# Antibody Fv variants against putative pterin-4-alpha-carbinolamine dehydratase 1

The target is putative pterin-4-alpha-carbinolamine dehydratase 1 from *Gloeobacter violaceus*.

Target sequence (residues unprefixed): MNLTEQRCTACRPDAPRVGAAEIAELHPQIPAWRIVEIEGTPRLERQFRLRDFREAIAFTVRVGEEAEAEGHHPALLTEWGSVKVSWWTHAIAGLHRNDFVMAAKTDAIAAQVGAV

Starting Fv (heavy chain H:, light chain L:, each numbered sequentially): VH: EVQLLESGGGLVQPGGSLRLSCAASGFTISDYLTSWVRQAPGKGLEWVSSISAKGGSIYYADSVKGRFTISRDNSKNTLYLQMNSLRAEDTAVYYCARDSVPLLDGFNPFHVWGQGTTVTVSS VL: QAVLTQPASLSASPGASASLTCTLRSGINVGYKEIYWYQQKPGSPPQYLLRYLLELVKQQGSGVPSRFSGSKDASANAGILLISGLQSEDEADYYCMILHRITFVFGGGTKLTVL

Predicted complex (target, then binder):
Amino acid sequence: MNLTEQRCTACRPDAPRVGAAEIAELHPQIPAWRIVEIEGTPRLERQFRLRDFREAIAFTVRVGEEAEAEGHHPALLTEWGSVKVSWWTHAIAGLHRNDFVMAAKTDAIAAQVGAV
Amino acid sequence: EVQLLESGGGLVQPGGSLRLSCAASGFTISDYLTSWVRQAPGKGLEWVSSISAKGGSIYYADSVKGRFTISRDNSKNTLYLQMNSLRAEDTAVYYCARDSVPLLDGFNPFHVWGQGTTVTVSS
Amino acid sequence: QAVLTQPASLSASPGASASLTCTLRSGINVGYKEIYWYQQKPGSPPQYLLRYLLELVKQQGSGVPSRFSGSKDASANAGILLISGLQSEDEADYYCMILHRITFVFGGGTKLTVL
């Protein structure tokens, strides 16, 4: 099922993290994203390159708007010519299907605006 | 000199098909987001479809999804719009447009425009 | 409900200023939207003018006079194109545009008359 066409859903605090089988199903749709563990919390992470700081801020705002529309929010590290985006679900301290949905939507934004 | 030149417009009956071409010169078409934008007589601008640089991600307006197909031929440096199942409301001037160079100029869609080609859908 | 709403027409005198509005539909926050502006003269294709997200993130099109500028009115949920020192050549149709999700959306356009 195409992740970019899906919406985020409510995540109960007792929802299980996505398991290895579900990751194997979802990750091929977002292959440029790495799963990294920071302080025991797995996150989906990707760094995007842009022309300069102004374009990095513009990209940050575009991802932020999508986050607000879906009610699911990332970490965004904005530097000159670069935005590092991280998705995880705070309520479960790990990865939920919503994080894969948002990563795919982030990729669609990036492709359209020429962020690599 | 950077130029976009549309062709292939004409008169077509409802339900018919037409293929528009946009010949690019002065730049390599696969390096840019390129788009079709239309304008019905006496009306405003309406985005139709875009194809992104390199990987060729494709985007359509809801009004044309399933009926129109955007493509490009890099060897001919040309953007295409295949229009099927045409309707009276598809009557418009169709413009080809290109963004700026994102890594040089930032993201500025519809930065360069062609002169347009007219499509009339009428019995 | 239209995504972007522009007044159909606006008149102003030479030397005066014109403030062209582009109001976003309820549910879309202008604060998040980069507003692009285009000018179209009769018989010609549109031309890019400028873009505005915020004062630190804006860009004038090449060759576009500095008397054209962008801003926003958050209380009206609108983008603004200001044209100061109006000249007869500014008489044209003006379109705003946004990228909403993955969809480009134009406003209906404003015909500016300078008289």
């Amino acid at each position: 099922m195409n992740l970019t066409e899906q919406r985020c859903t409510a995540c109960r605090p007792d929802a299980p993290r996505v398991g290895a089988a579900e990751i194997a199903e979802l990750h091929p749709q977002i292959p440029a994203w790495r799963i990294v563990e920071i302080e025991g919390t797995p996150r989906l992470e990707r760094q995007f390159r842009l022309r300069d700081f102004r374009e990095a801020i513009a990209f940050t705002v575009r991802v932020g708007e999508e986050a607000e529309a879906e009610g699911h929010h990332p970490a965004l590290l904005t530097e000159w010519g670069s935005v590092k985006v991280s998705w995880w679900t705070h309520a479960i301290a790990g990865l939920h299907r919503n994080d894969f949905v948002m990563a795919a939507k982030t990729d669609a934004i990036a492709a359209q605006v020429g962020a690599v | 000199e950077v130029q976009l030149l549309e062709s292939g417009g004409g008169l077509v009956q409802p339900g018919g098909s037409l293929r528009l071409s946009c010949a690019a010169s002065g730049f390599t078409i696969s390096d840019y987001l390129t788009s079709w934008v239309r304008q019905a007589p006496g009306k405003g601008l309406e985005w139709v479809s875009s194809i992104s640089a390199k990987g060729g991600s494709i985007y359509y307006a809801d009004s044309v999804k399933g009926r129109f197909t955007i493509s490009r031929d890099n060897s001919k440096n040309t953007l295409y719009l295949q229009m099927n199942s045409l309707r009276a409301e598809d009557t418009a001037v169709y413009y080809c447009a290109r963004d700026s160079v994102p890594l040089l100029d930032g993201f500025n869609p519809f930065h360069v425009w062609g002169q347009g080609t007219t499509v009339t859908v009428s019995s | 409900q239209a995504v972007l709403t522009q007044p159909a027409s606006l008149s102003a005198s030479p030397g005066a200023s014109a403030s062209l509005t582009c109001t976003l539909r309820s549910g879309i926050n202008v604060g998040y939207k980069e507003i692009y502006w285009y000018q179209q003269k009769p018989g010609s294709p549109p031309q890019y003018l400028l873009r505005y997200l915020l004062e630190l993130v804006k860009q004038q099109g090449s060759g576009v006079p500095s008397r054209f500028s962008g801003s926003k009115d958050a209380s009206a949920n609108a983008g603004i194109l200001l044209i100061s020192g109006l000249q007869s050549e500014d008489e044209a149709d003006y379109y705003c545009m946004i990228l909403h999700r993955i969809t480009f959306v134009f406003g209906g356009g404003t015909k500016l008359t300078v008289l």

All structures and binding outcomes here are predictions, with no experiment behind them.

## Design 1: H:Y59L + L:I102L

Once H:Y59L + L:I102L is introduced, the predicted interaction strengthens greatly. In CDR-L3, L:L102 keeps the backbone hydrogen bond to Q112 and adds packing against helical A108 and I109. In CDR-H2, H:L59 rests on Q112 as the tyrosine does. Leucine's shape may suit the nonpolar A108/I109 patch better than isoleucine's, though neither edit is isolated. This design becomes the template, the base for further edits.

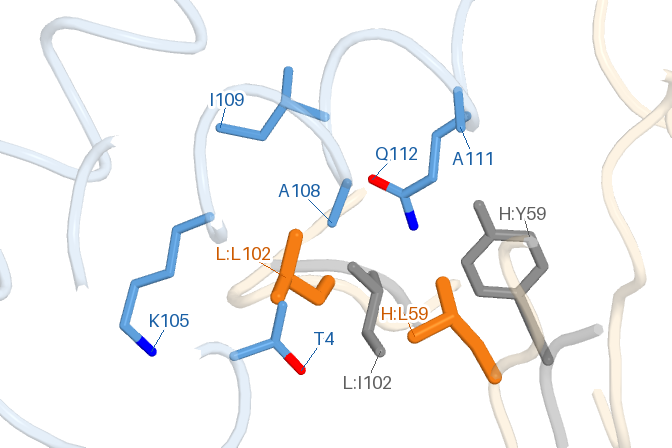
L:I102L and H:Y59L near A108, I109 and Q112, with old side chains gray, new ones orange and target residues blue. Here and below, any dashes link polar atoms that lie close in one sampled model; the description keeps to bonds found in a majority of the models.

## Design 2: H:S52G + L:L102Y

Due to H:S52G + L:L102Y, the modelled interaction is severely undermined. In the template, H:S52 of CDR-H2 grazes A111 and L:L102 lies against A108 and I109. The variant cannot be placed reliably, so crowding by tyrosine and loosening by glycine are only guesses. The template stays.

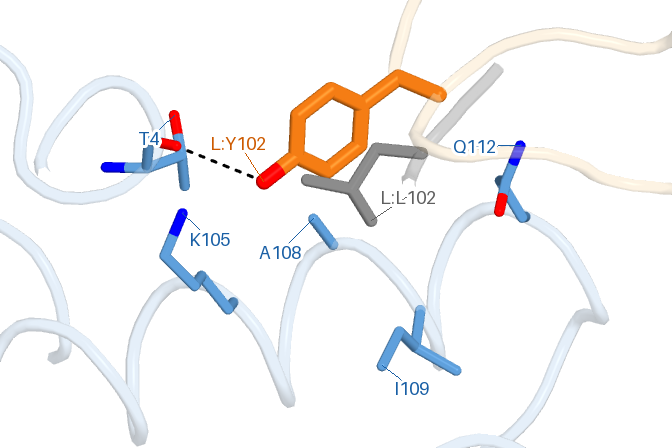
L:L102Y near A108, I109 and Q112.

## Design 3: L:L99F

With L:L99F installed, the Fv is expected to be a superior binder. This CDR-L3 position keeps Q112 and now reaches I109, suggesting that the larger ring covers more hydrophobic surface. H:S52 settles against A111 and H:S57 hydrogen-bonds to Q112, while L:L102 loses its backbone bond. The edit joins the template.

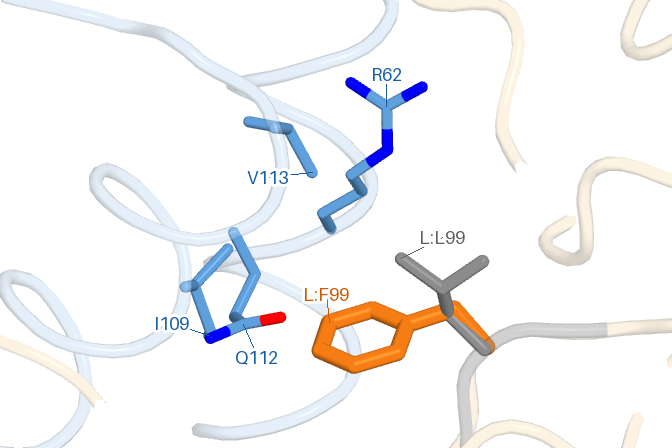
L:L99F near R62, I109, Q112 and V113.

## Design 4: L:N29R

Seemingly, the L:N29R variant's predicted affinity is about the same as the template's. Both residues only skim E65 from CDR-L1, and arginine forms no salt bridge, probably because the position is too peripheral. The edit is not kept.

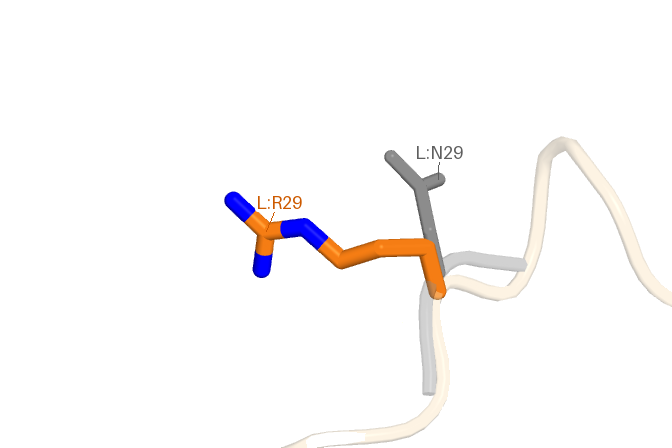
L:N29R, with no target residue close enough to draw.

## Design 5: H:S50G + H:P102A

Computed for H:S50G + H:P102A: weaker binding. Glycine loses serine's faint CDR-H2 contact with Q112. In CDR-H3, alanine keeps V113, gives up G114 and adds backbone hydrogen bonds to R51 and V113. However, the H:S57 bond to Q112 and light-chain packing on I109 disappear. These losses, or the loss of proline's rigidity, may outweigh the new bonds. The template stays.

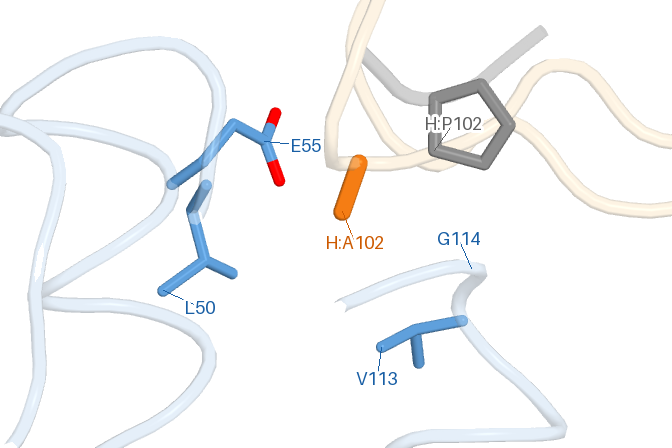
H:P102A near L50, E55, V113 and G114.

## Design 6: H:S50M

Once H:S50M is introduced, the predicted interaction weakens sharply. Methionine presses against Q112, which serine only brushes, but H:S52 leaves A111 and H:S57 loses its Q112 bond. A long side chain here may displace its CDR-H2 neighbours. The edit is dropped.

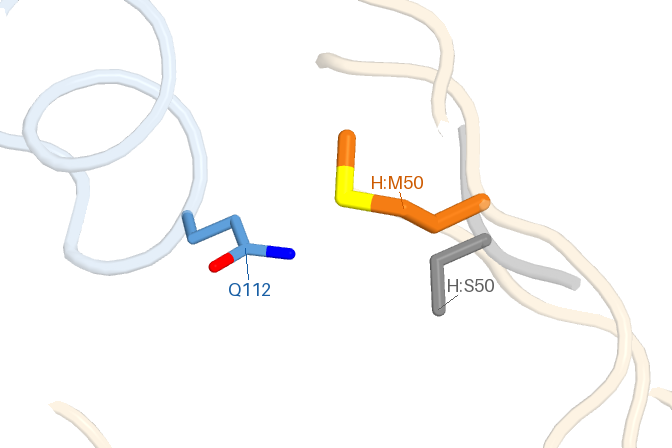
H:S50M beside Q112.

## Design 7: H:D99L

Due to H:D99L, the modelled interaction is undermined. Either residue at this CDR-H3 position has only marginal contact with Q112, so the contacts do not explain the result. The template keeps aspartate.

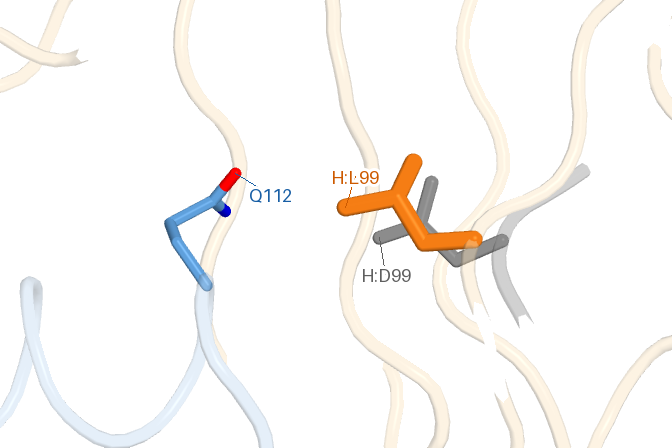
H:D99L beside Q112.

## Design 8: H:D105K + L:Y32F

With H:D105K + L:Y32F installed, the Fv is expected to be a far inferior binder. Before and after, the CDR-H3 position skims R51 and the CDR-L1 position skims V61 and E65. Elsewhere, L:K33 loses its E65 salt bridge and L:L53 leaves A58. Lysine may be repelled by R51, but that effect cannot be separated from removing tyrosine's hydroxyl. Neither edit is kept.

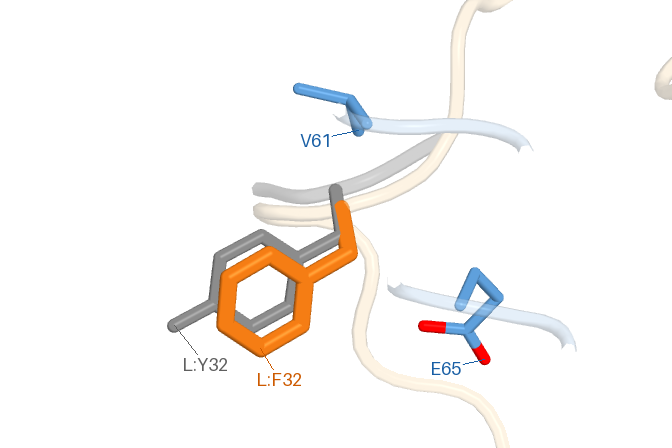
L:Y32F near V61 and E65.

## Design 9: L:R101Y

The L:R101Y variant's predicted affinity appears far lower than the template's. In CDR-L3, L:R101 forms salt bridges with E66 and E70 and lies against A69. The variant yields no dependable binding geometry. Neutral tyrosine cannot replace that charge pairing, which likely outweighs arginine's proximity to the positive R7. The template stays.

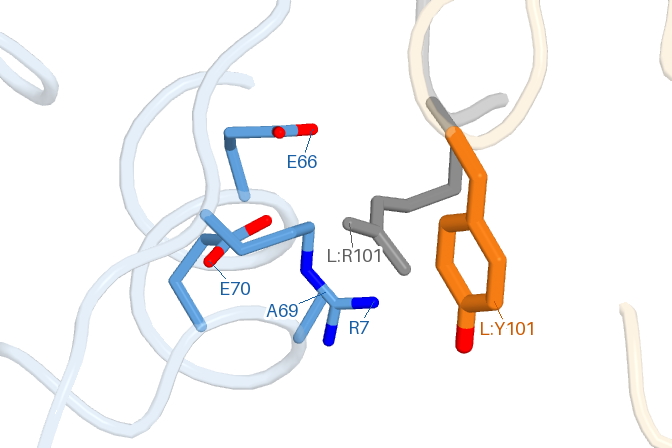
L:R101Y near R7, E66, A69 and E70.

## Design 10: H:D105P + H:F107Y + L:L56F

Computed for H:D105P + H:F107Y + L:L56F: weaker binding. Faint contacts become firmer, with H:P105 against R51 and the backbone of L:F56, in CDR-L2, bonded to R54. In CDR-H3, however, H:Y107 keeps V113 and gains G114 but loses R62, Q112 and the backbone bond to E55. H:L104 also loses its R51 bond. The added hydroxyl or the proline may shift this loop. The template stays.

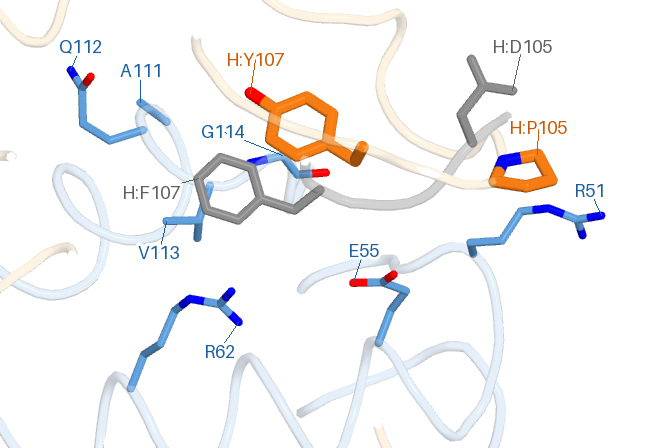
H:F107Y and H:D105P near R51, E55, R62, Q112 and V113.

## Design 11: H:F107H + L:L102M

Once H:F107H + L:L102M is introduced, the predicted interaction weakens greatly. Histidine retains Q112 and V113 and bonds to the Q112 backbone, but loses E55 and R62. Methionine keeps I109 while trading A108 for E66 and K105, and L:F99 slips off I109. The polar ring, the flexible chain or both may disturb the hydrophobic packing. Both edits are dropped.

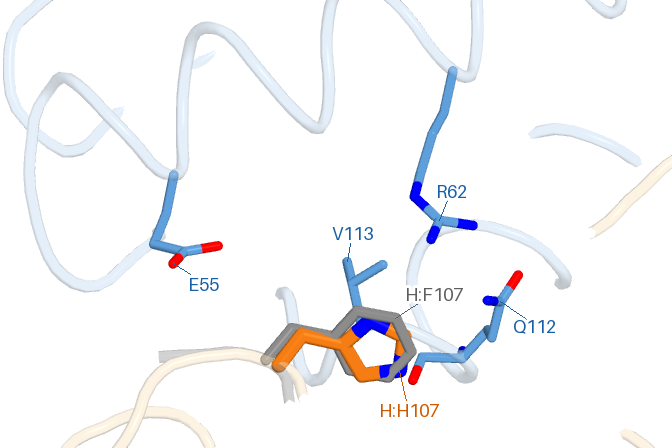
H:F107H near E55, R62, Q112 and V113.

## Design 12: H:L103V

Due to H:L103V, the modelled interaction is severely undermined. Leucine reaches from CDR-H3 to the target's loop residues L50 and V116, whereas valine merely grazes R51. H:P102 also loses V113, and H:F107 its E55 bond. Valine is probably too short to anchor the loop. Leucine stays.

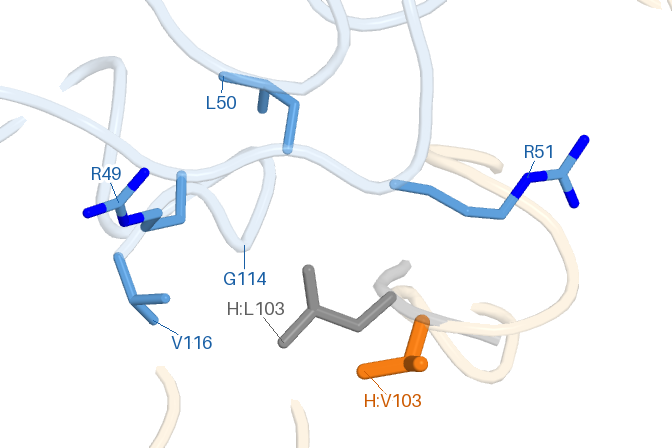
H:L103V near R49, L50, R51 and V116.

## Design 13: H:S57L + H:L104I

With H:S57L + H:L104I installed, the Fv is predicted to be a much poorer binder. In CDR-H2, H:L57 exchanges serine's Q112 hydrogen bond for packing against A108, A111 and Q112, while H:S52 loses A111 and L:F99 loses I109. In CDR-H3, H:I104 preserves the backbone bond to R51. Crowding around Q112 is plausible, though either edit could be responsible. The template stays.

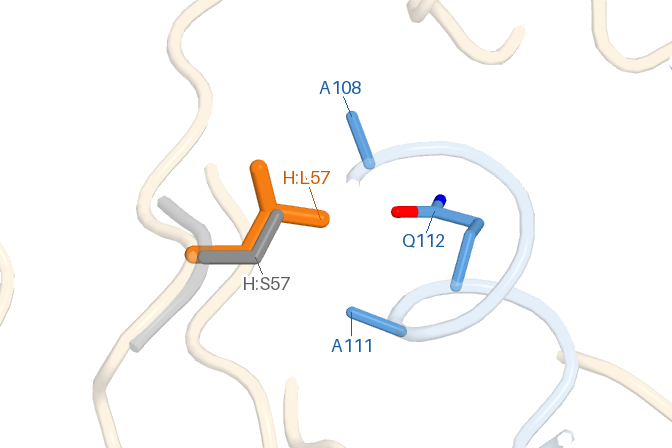
H:S57L near A108, A111 and Q112.

## Design 14: H:L59Y + L:L56F

Compared with the template, the H:L59Y + L:L56F variant has higher predicted affinity. The restored tyrosine spans A108, A111 and Q112, where leucine meets only Q112, although the H:S57 bond is lost. L:F56 again turns a glancing R54 contact into a backbone hydrogen bond. Neither edit is isolated, but the result hints that Design 1 owes its gain to L:I102L. Both edits enter the template.

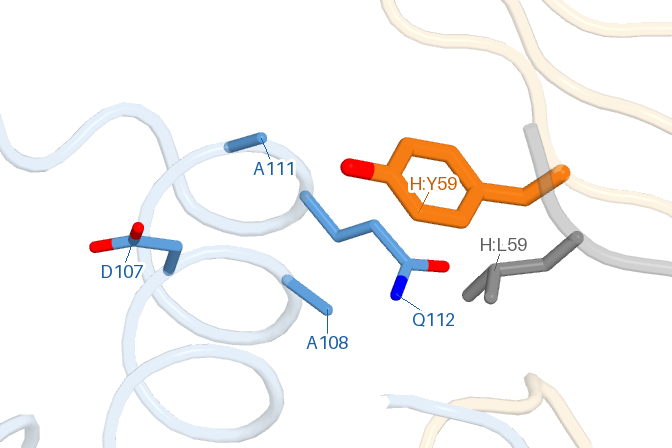
H:L59Y near D107, A108, A111 and Q112.

## Design 15: H:G55E + H:V101F + H:D105E

Computed for H:G55E + H:V101F + H:D105E: tighter binding. The first two positions, in CDR-H2 and CDR-H3, make no lasting target contact before or after, and H:E105 skims R51 as aspartate does. Elsewhere, H:L103 gains V116, L:L102 leaves K105, and L:R101 no longer sits near that lysine's like charge. The benefit may be indirect, since the edited residues' contacts do not explain it. All three edits are kept.

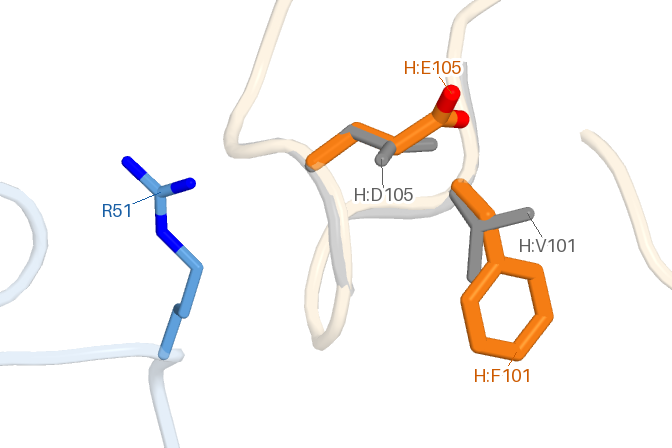
H:D105E and H:V101F, shown with R51.

## Design 16: H:L104Y + L:K33Y + L:F56N

Once H:L104Y + L:K33Y + L:F56N is introduced, the predicted interaction weakens drastically. In the template, H:L104 brushes R51, L:K33 of CDR-L1 forms a salt bridge with E65, and L:F56 bonds to R54. Losing that charge pair is a plausible cause, but the variant's placement is too uncertain to tell. The template stays.

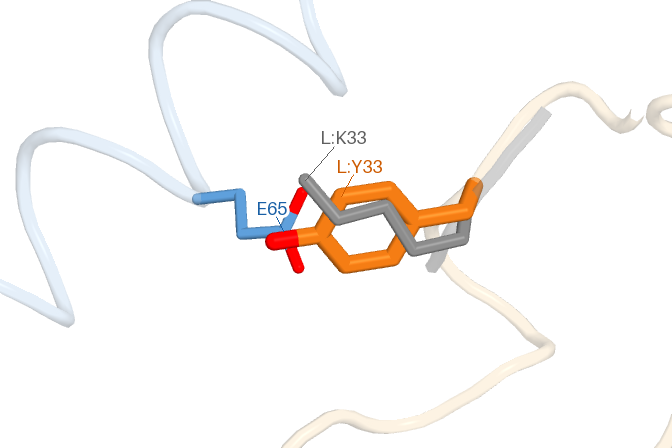
L:K33Y beside E65, with the variant laid onto the template's pose.

## The best design and what the target wants

Design 15 is best overall, with far better predicted binding than the start. It carries H:G55E + H:V101F + H:D105E + L:L56F + L:L99F + L:I102L.

Final sequence: VH: EVQLLESGGGLVQPGGSLRLSCAASGFTISDYLTSWVRQAPGKGLEWVSSISAKEGSIYYADSVKGRFTISRDNSKNTLYLQMNSLRAEDTAVYYCARDSFPLLEGFNPFHVWGQGTTVTVSS VL: QAVLTQPASLSASPGASASLTCTLRSGINVGYKEIYWYQQKPGSPPQYLLRYLLEFVKQQGSGVPSRFSGSKDASANAGILLISGLQSEDEADYYCMIFHRLTFVFGGGTKLTVL

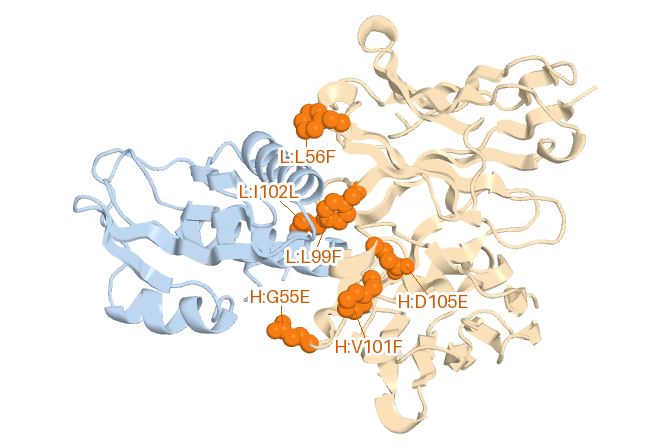
The final complex, target pale blue and binder pale orange, with side chains that differ from the start as orange spheres.

The predictions favor well-fitted hydrophobic and aromatic side chains over the helical stretch from A108 to V113: L:F99, L:L102, H:Y59 and H:F107, with H:L33 and L:F104 also surrounding Q112. On the target's loops, they favor the reach of H:L103 toward L50 and V116.

Around this packing, they favor complementary charges: L:R101 with E66 and E70, and probably L:K33 with E65. The modelled salt bridges from L:E34 to R62 and from L:R51 to E55 fit that pattern, though no edit tests them.

The predictions disfavor shortening H:L103, replacing L:R101 with tyrosine, adding bulk at H:S50 and putting leucine in place of H:D99. Combined edits suggest, less certainly, avoiding more polar rings at H:F107, tyrosine or methionine at L:L102, a bulky replacement for H:S57 and positive charge near R51. Added contacts often fail to improve predicted binding when established ones nearby are lost.